# Reading side-chain swaps in a nanobody against a DUF5615 protein

A tryptophan, the only one in the target sequence, stands on a strand beside an alanine-rich helical stretch. Together, strand and helix form the site examined here, on a DUF5615 domain-containing protein from the Terrabacteria group. The binder is a 122-residue nanobody (VHH).

Target sequence: MRFLIDNNLSPAVAAGLRNQGHDAEHLRDYGLAAAPDEIVLDRARQEQRVLISADTDFGTLLASSGASEPSVLLVRRISGRRAAQIVAILVANLAAVADDLASGAIVVVGEDWLRVRPLPILRGK

Starting nanobody: QVQLVESGGGSVQAGGSLRLSCAASGSILSVKLMGWYRQAPGKQRELVAAISDGGTTIYADFVKGRFTISRDNAKNTVYLQMNSLKPEDTAVYYCKALIRTHPDDMLYRNYWGQGTQVTVSS

Predicted starting complex, target first:
């Protein structure tokens, strides 16, 4: 799959995903290390990449905008984890959510759980 | 509670075939992914094959077309047809499923079966 890795995750996460056969780039490589979240999301959409981040604000932003893309994969509880551990979590869960991410989704990954919300996120009215 | 029950394990000679089944039961709203892992003595548990609710399949490289995963979504059951078995396929085979159990929660959790022994003799 094609990924864009947010700055709150190490460039080593992108390298680890490439070693698993994915097309992964880090946001630093685009010169967007200080960019606002909307710019980061728009770049992921333009590049047709799933954004991987530890920042739950991306999920909130997609929900409020009503957008159908990009797909976002949010990794919870990364404090104290090394890049190799984060890669292992991602690789273990990608088989379950590859179709959702291709169709447009917000996926949140925990230690032994997933949450999957199809895009667009509709208000409960 | 959710339970995964494997069946179909056993002993066969090299070149033989086995068909594993795993049925998920209990309070199940949906099953996102079903798959098979195996663990040989002294080795780490490794993925064999998995199939999503949309029918997307993933196979480990060592399978090399010898195994076929399939699933019956109506029965929440996954199958592994294992052909051309080799002694190195000897392991405990575990069913795994990613399951949503609550209507107000888009949350899926991993569940594991107890395992079934597959033994392939030369």
């Amino acid at each position: 799959m094609r990924f864009l890795i947010d700055n709150n995750l190490s460039p080593a996460v992108a390298a680890g995903l490439r070693n698993q056969g994915h097309d992964a780039e880090h946001l630093r490589d685009y010169g967007l290390a200080a960019a606002p979240d909307e710019i980061v999301l728009d770049r992921a959409r333009q590049e047709q990449r799933v954004l991987i981040s530890a920042d739950t604000d991306f999920g909130t932003l997609l929900a409020s905008s009503g957008a159908s893309e990009p797909s976002v994969l949010l990794v919870r509880r990364i404090s104290g984890r090394r890049a190799a551990q984060i890669v292992a979590i991602l690789v273990a869960n990608l088989a379950a959510v590859a179709d959702d991410l291709a169709s447009g989704a917000i996926v949140v990954v925990g230690e032994d759980w997933l949450r999957v919300r199809p895009l667009p996120i509709l208000r409960g009215k | 509670q959710v339970q995964l029950v494997e069946s179909g394990g056993g002993s066969v000679q090299a070149g033989g075939s086995l068909r594993l089944s795993c049925a998920a039961s209990g309070s199940i709203l949906s099953v996102k992914l079903m798959g098979w892992y195996r663990q040989a003595p002294g080795k780490q548990r490794e993925l064999v094959a998995a199939i999503s609710d949309g029918g997307t399949t993933i196979y480990a490289d060592f399978v090399k077309g010898r195994f076929t995963i399939s699933r019956d979504n109506a029965k929440n059951t996954v199958y592994l047809q294992m052909n051309s078995l080799k002694p190195e396929d000897t392991a405990v085979y575990y069913c795994k499923a990613l399951i949503r159990t609550h209507p107000d929660d888009m949350l899926y959790r991993n569940y594991w079966g107890q395992g079934t022994q597959v033994t392939v003799s030369s």

Residues are numbered sequentially along each chain, not by an antibody scheme. The nanobody's CDR1 and CDR2 loops face the helix, while CDR3 runs along the strand, forming backbone hydrogen bonds with target D112, L114 and V116. All structures and binding outcomes here are computed predictions, not experimental measurements.

Each mutant is built on the running best, initially the starting nanobody, and compared with it.

## 1. L107F

L107 in CDR3 rests against target W113. Would the L107F mutant be predicted to bind better or worse than the running best?

Result: Neither; predicted binding is about the same, and leucine stays. F107 leans on target R115 instead, while binder M106 loses its backbone hydrogen bond and packing with target V116. The new contact may simply offset those losses.

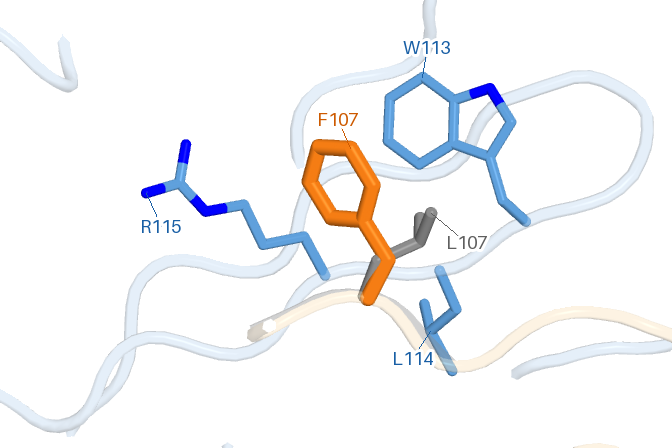
L107F near target W113, L114 and R115, with the old side chain gray, the new one orange and target residues blue. Here and below, any dashes link polar atoms that lie close in one sampled model; the description keeps to bonds found in a majority of the models.

## 2. K32G

K32 in CDR1 forms a salt bridge with target D100. Can K32G be ordered with no expected loss of binding?

Result: No, predicted binding drops sharply, and lysine stays. The mutant has no reliably modelled position on the target, so its contacts cannot be read. Glycine removes the positive charge and loosens the backbone, and either effect could unseat the loop.

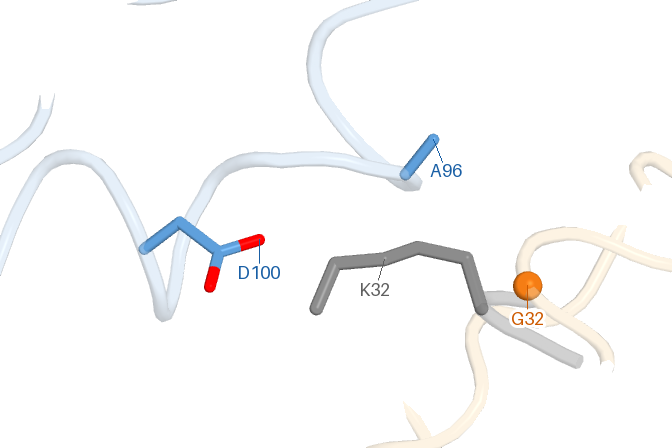
K32G beside target A96 and D100.

## 3. G54S

G54 in CDR2 only grazes target D99. Would G54S be predicted to mature affinity?

Result: Yes, computed affinity improves, and G54S joins the running best. S54 forms a hydrogen bond with target D99. The likely reason for the gain is that a small hydroxyl side chain offers the carboxylate a partner while needing little room.

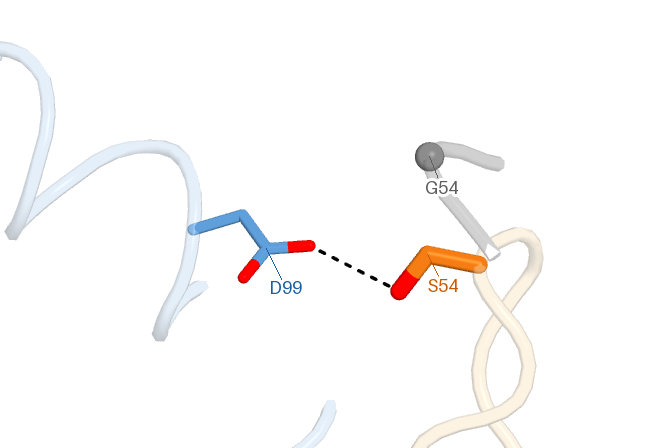
G54S beside target D99.

## 4. R109V/N110Q

In CDR3, R109 brushes target D112 and W113, while N110 lies against D112 and shares a backbone hydrogen bond with it. Suppose someone swaps in R109V/N110Q. Is that a predicted upgrade?

Result: No, the prediction is more of a wash, and neither swap is kept. V109 and Q110 reproduce the old contacts. A bond between backbones can survive a change of side chain, which probably explains the tolerance at binder position 110.

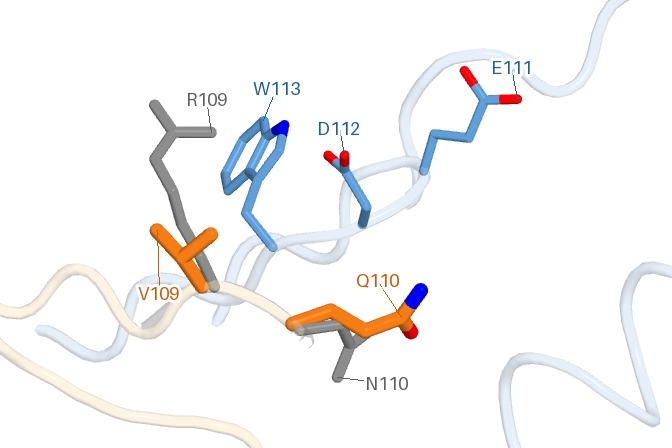
R109V/N110Q near target E111, D112 and W113.

## 5. L33V/S52I/D105Y/R109Q

Binder L33 sits against target A95 and A96, which binder S52 only skims. In CDR3, D105 has faint contact with target R115, as does R109 with target D112 and W113. Is L33V/S52I/D105Y/R109Q expected to bind better or worse than the running best?

Result: Worse, by prediction, so all four swaps are dropped. V33 reaches target A96 but not A95, and binder T56 also loses its packing against A95. The other three new residues remain marginal. Thinner coverage of the helix is a plausible cause, though no single swap can be blamed.

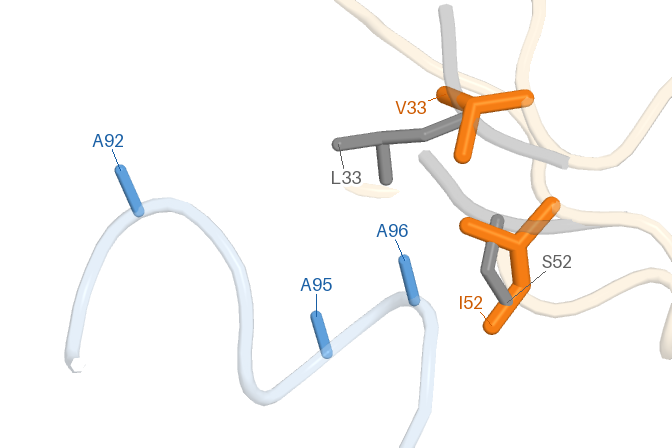
The L33V and S52I swaps near target A92, A95 and A96.

## 6. R109Y

Binder R109 makes only glancing contact with target D112 and W113. Can R109Y be ordered without expecting weaker binding?

Result: Yes, predicted binding holds steady, though the running best is not replaced. Y109 settles against target W113, and binder L107 gains contact with target R115. An aromatic ring is a reasonable neighbour for tryptophan, but the contacts do not explain why the added packing brings no gain.

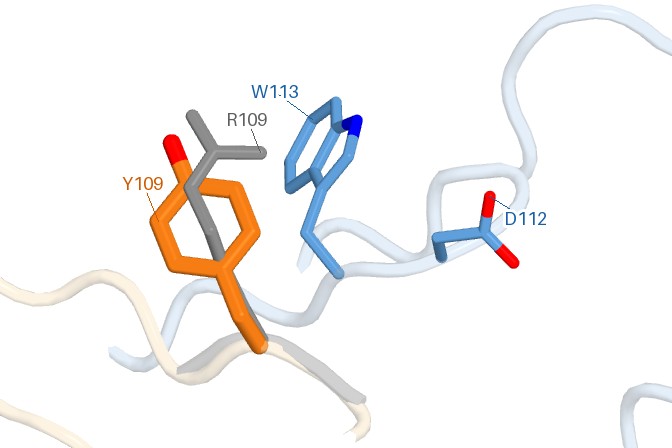
R109Y beside target D112 and W113.

## 7. S52D/D105Q

Binder S52 lies at the fringe of target A95 and A96, and binder D105 scarcely reaches target R115. Would S52D/D105Q count as affinity-maturing in the model?

Result: No, it severely erodes predicted affinity and is set aside. D52 puts a negative charge near target D99, and Q105 has no lasting target contact. Binder K32, T56 and N110 lose their packing against target A96, A95 and D112, respectively. Repulsion between the aspartates is the likeliest cause, although the two swaps are not tested apart.

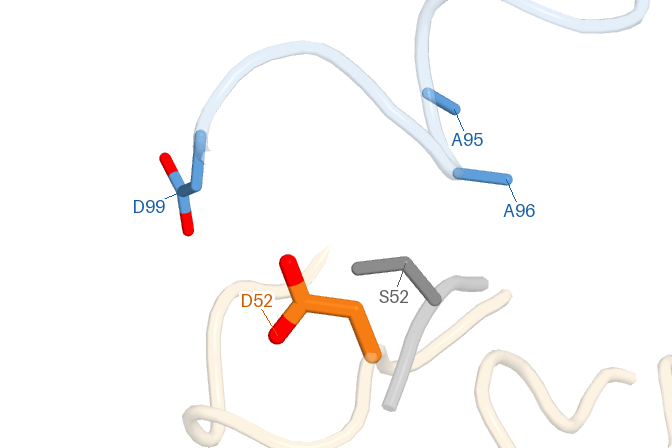
The S52D swap near target A95, A96 and D99.

## 8. T56I

In the running best, T56 of CDR2 rests on target A95. If isoleucine is swapped in, is an upgrade in binding expected?

Result: Yes, it is a predicted upgrade, and T56I is carried forward. I56 meets the same alanine, so the gain comes without a new partner. A larger, wholly nonpolar side chain probably covers the alanine's methyl group better than threonine does.

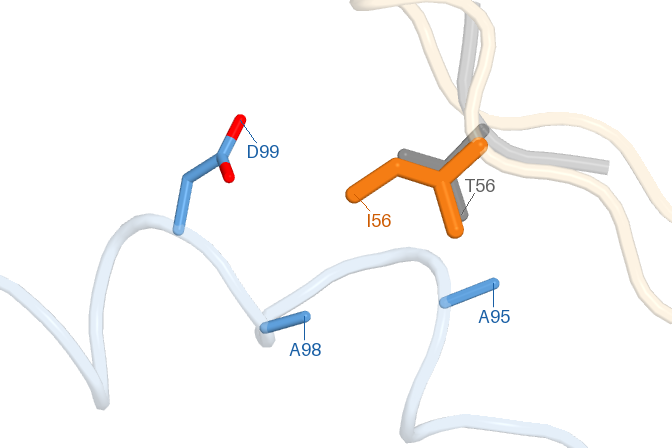
T56I near target A95, A98 and D99.

## 9. I58T/D105E

I58 in CDR2 lies against target V91 and A95, while D105 in CDR3 just brushes target R115. Would I58T/D105E be modelled as binding better or worse than the running best?

Result: Predicted binding is better, and both swaps are kept. T58 retains only light contact with the helix, but E105 forms a salt bridge with target R115. Glutamate's extra methylene plausibly brings the charge within reach, outweighing the lost packing, though neither swap is tested alone.

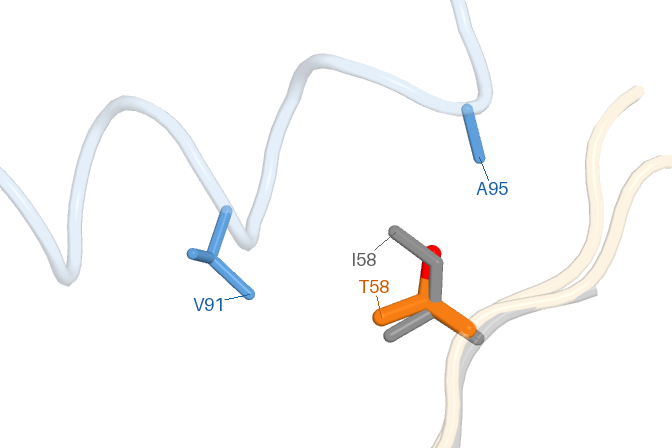
The I58T swap beside target V91 and A95.

## 10. L33N

L33 in CDR1 covers target A95 and A96. Is L33N safe to order, as far as predicted binding goes?

Result: No, computed binding falls steeply, and leucine stays. N33 keeps only target A96. Binder K32, I56 and N110 lose packing against target A96, A95 and D112, respectively, although binder M106 gains contact with target R117. A polar amide probably suits this methyl-covered surface poorly, and the disturbance appears to spread.

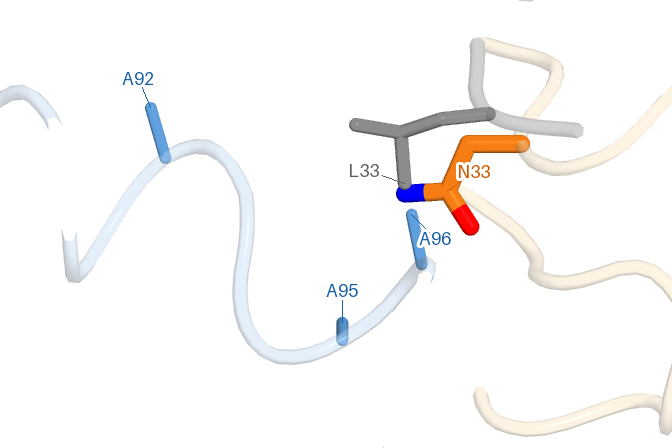
L33N near target A92, A95 and A96.

## 11. L33S

Binder L33, which spans target A95 and A96, now becomes serine. Would L33S be expected to mature affinity?

Result: No, it erodes predicted affinity and is not kept. S33 contacts target A96 but misses A95. The penalty is smaller than with asparagine, perhaps because other contacts survive. Valine, asparagine and serine all give up A95, suggesting that the position needs both leucine's reach and its nonpolar character.

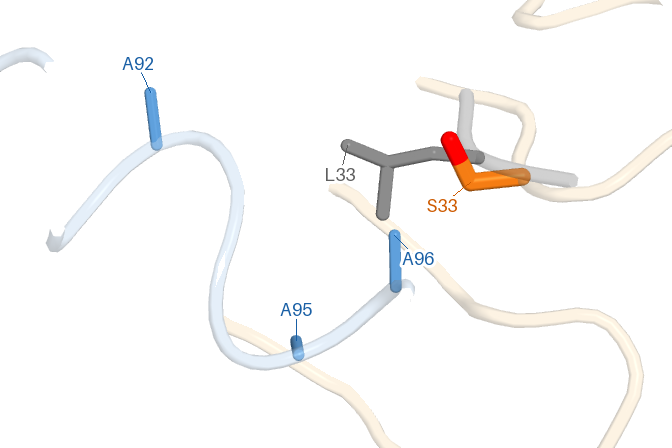
L33S near target A92, A95 and A96.

## 12. S52M/L98Y

Binder S52 grazes target A95 and A96, and L98 in CDR3 nestles against target L114. Suppose S52M/L98Y is swapped in. Would the model call that an upgrade?

Result: No, it is a large predicted downgrade, and both swaps are discarded. M52 presses on both alanines, while Y98 hydrogen-bonds to target N93 and contacts target W113 and L114. Binder I56, however, loses target A95. The bulkier side chains may crowd the interface despite their added contacts, but their separate effects are unknown.

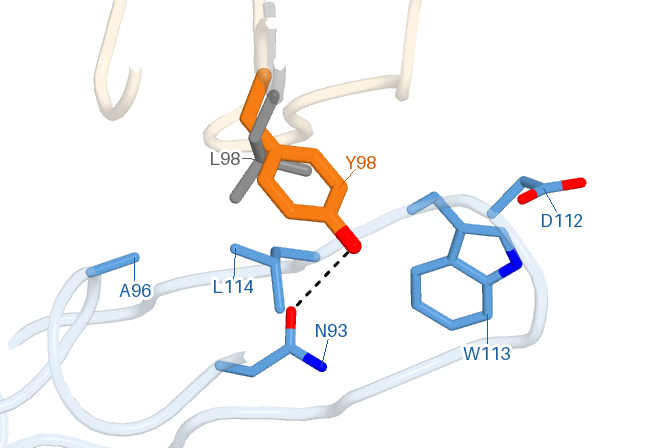
The L98Y swap near target N93, A96, D112, W113 and L114.

## 13. T58G

Binder T58 only skims target V91 and A95. Would T58G be predicted to bind better or worse than the running best?

Result: Predicted binding is worse, so threonine stays. G58 makes no consistent contact with the target. Losing so light a touch explains little by itself; a branched side chain may also help hold CDR2 in shape, which glycine would do poorly.

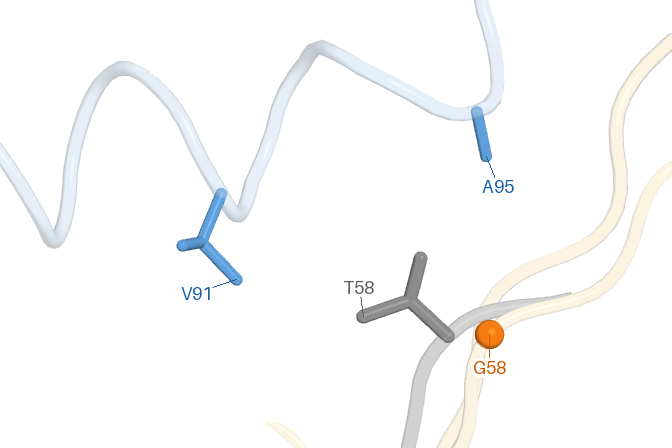
T58G beside target V91 and A95.

## 14. K32R

Binder K32 lies along target A96 and pairs its charge with target D100. Can K32R be ordered without a predicted cost to binding?

Result: Yes, modelled binding holds about level, and lysine remains in the running best. R32 preserves both contacts and adds a hydrogen bond to the backbone of target A96, while binder M106 loses packing against target V116. Either long, positive side chain seems able to serve here.

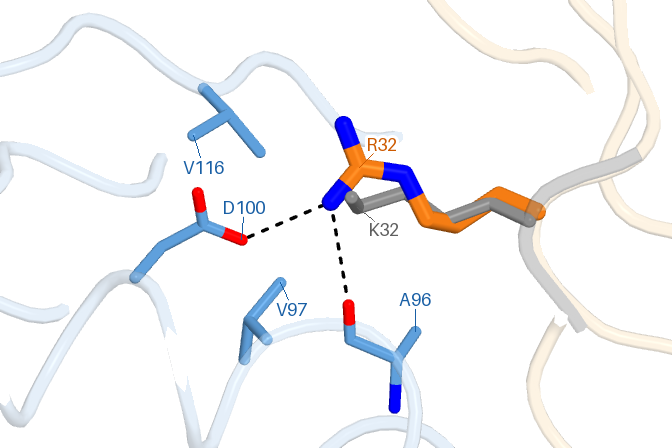
K32R near target A96, V97, D100 and V116.

## 15. L33V/S54M

Binder L33 rests on target A95 and A96, and binder S54 hydrogen-bonds to target D99. Is L33V/S54M predicted to be an affinity-maturing change?

Result: No, computed affinity erodes greatly, and neither swap is kept. V33 loses target A95, and M54 lies against target D99 without the hydrogen bond. Binder Y108 gains packing with target V116, while binder N110 loses it with target D112. Weakening two holds on the helix probably explains the drop, though the share of each is unclear.

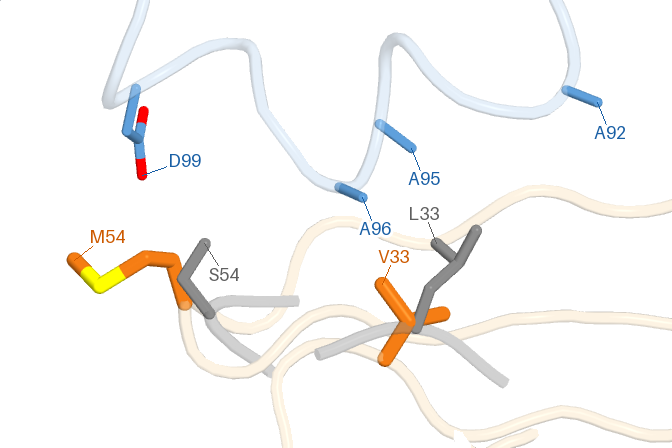
L33V/S54M near target A92, A95, A96 and D99.

## 16. L98R

Binder L98 makes a nonpolar contact with target L114. Suppose arginine takes its place. Is L98R an expected upgrade?

Result: No, it is a major downgrade in predicted binding, and leucine stays. R98 still meets target L114 and adds a hydrogen bond to target N93, as tyrosine does in mutant 12. That bond probably cannot repay the cost of fitting a larger side chain with a polar end into a hydrophobic spot.

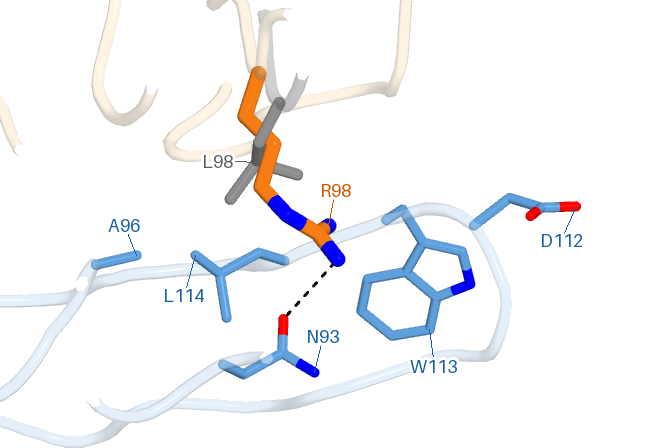
L98R near target N93, A96, D112, W113 and L114.

## 17. L29I/T58V/M106Q/R109Y

L29 in CDR1 has no persistent target contact, and binder T58 brushes target V91 and A95. In CDR3, M106 holds target V116 through packing and a backbone hydrogen bond, while R109 grazes target D112 and W113. Is L29I/T58V/M106Q/R109Y expected to bind better or worse than the running best?

Result: Better, by prediction, and all four swaps are carried forward. I29 stays out of steady contact, V58 lightly touches target V91, Q106 keeps both interactions with target V116, and Y109 rests on target W113. That last contact is the obvious addition, yet R109Y alone is neutral on the earlier background of mutant 6. The contacts do not reveal the source of the gain.

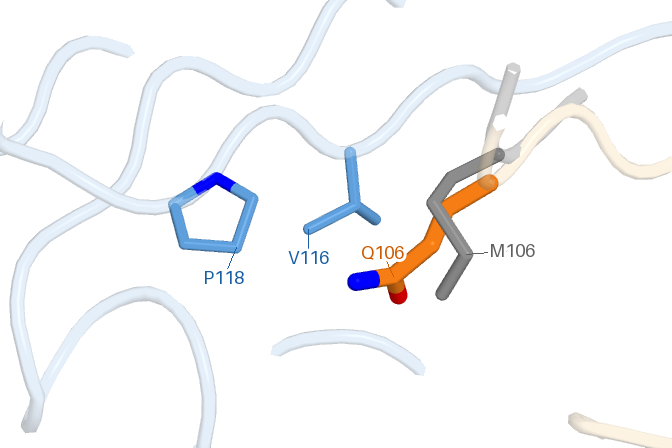
The M106Q swap beside target V116 and P118.

## 18. K32T

Binder K32 contacts target A96 and forms the salt bridge with target D100. Can K32T be ordered with binding expected to survive intact?

Result: No, predicted binding drops heavily, and lysine stays. T32 hydrogen-bonds to the backbone of target A96 but loses both original contacts. The salt bridge between binder E105 and target R115 also disappears. Taken with the glycine and arginine mutants, this suggests that the position needs a positive charge on a long side chain.

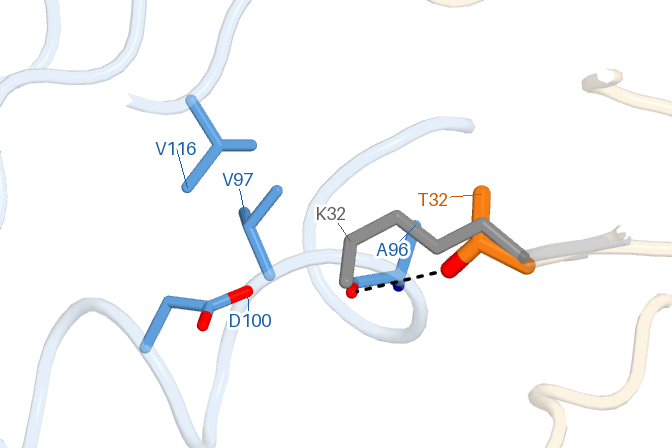
K32T near target A96, V97, D100 and V116.

## The resulting nanobody

The overall best is mutant 17, which differs from the start by L29I/G54S/T56I/I58V/D105E/M106Q/R109Y. It is predicted to bind far better than the starting nanobody, and its interface is modelled with confidence.

Final sequence: QVQLVESGGGSVQAGGSLRLSCAASGSIISVKLMGWYRQAPGKQRELVAAISDSGITVYADFVKGRFTISRDNAKNTVYLQMNSLKPEDTAVYYCKALIRTHPDEQLYYNYWGQGTQVTVSS

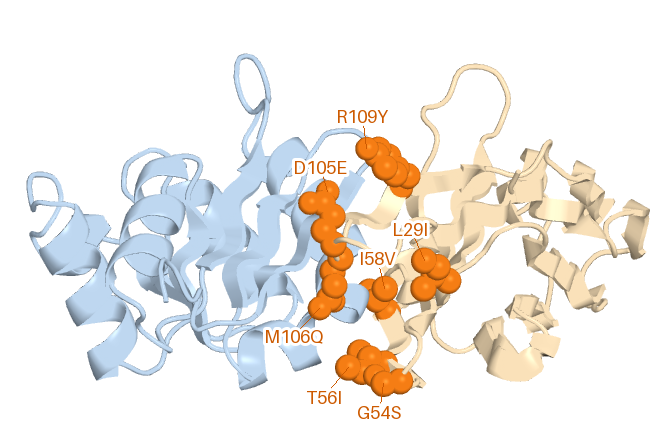
The whole final complex, with the target pale blue, the binder pale orange and side chains that differ from the start as orange spheres.

## What this target wants from a binder

Along the helix, the predictions favor lysine or arginine at binder position 32 to pair with target D100, and serine at 54 to hydrogen-bond with target D99. They favor nonpolar cover for the alanines, with binder L33 spanning target A95 and A96 and binder I56 against A95. Binder position 58 appears to suit a branched side chain, and 52 is best left as serine, although its replacements are tested only in combination.

Along the strand, the favored design keeps backbone hydrogen bonds from binder positions 106, 108 and 110 to target V116, L114 and D112. It also sets binder L98 against target L114 and binder E105 opposite target R115. Binder positions 107 and 109, near target W113, tolerate some variety.

The predictions argue against removing the binder's positive charge at 32, shortening or polarizing 33, placing glycine at 58, or putting a bulky polar residue at 98. An acidic side chain next to target D99 also looks unfavorable. Extra contacts alone do not ensure better predicted binding, especially when they displace existing ones.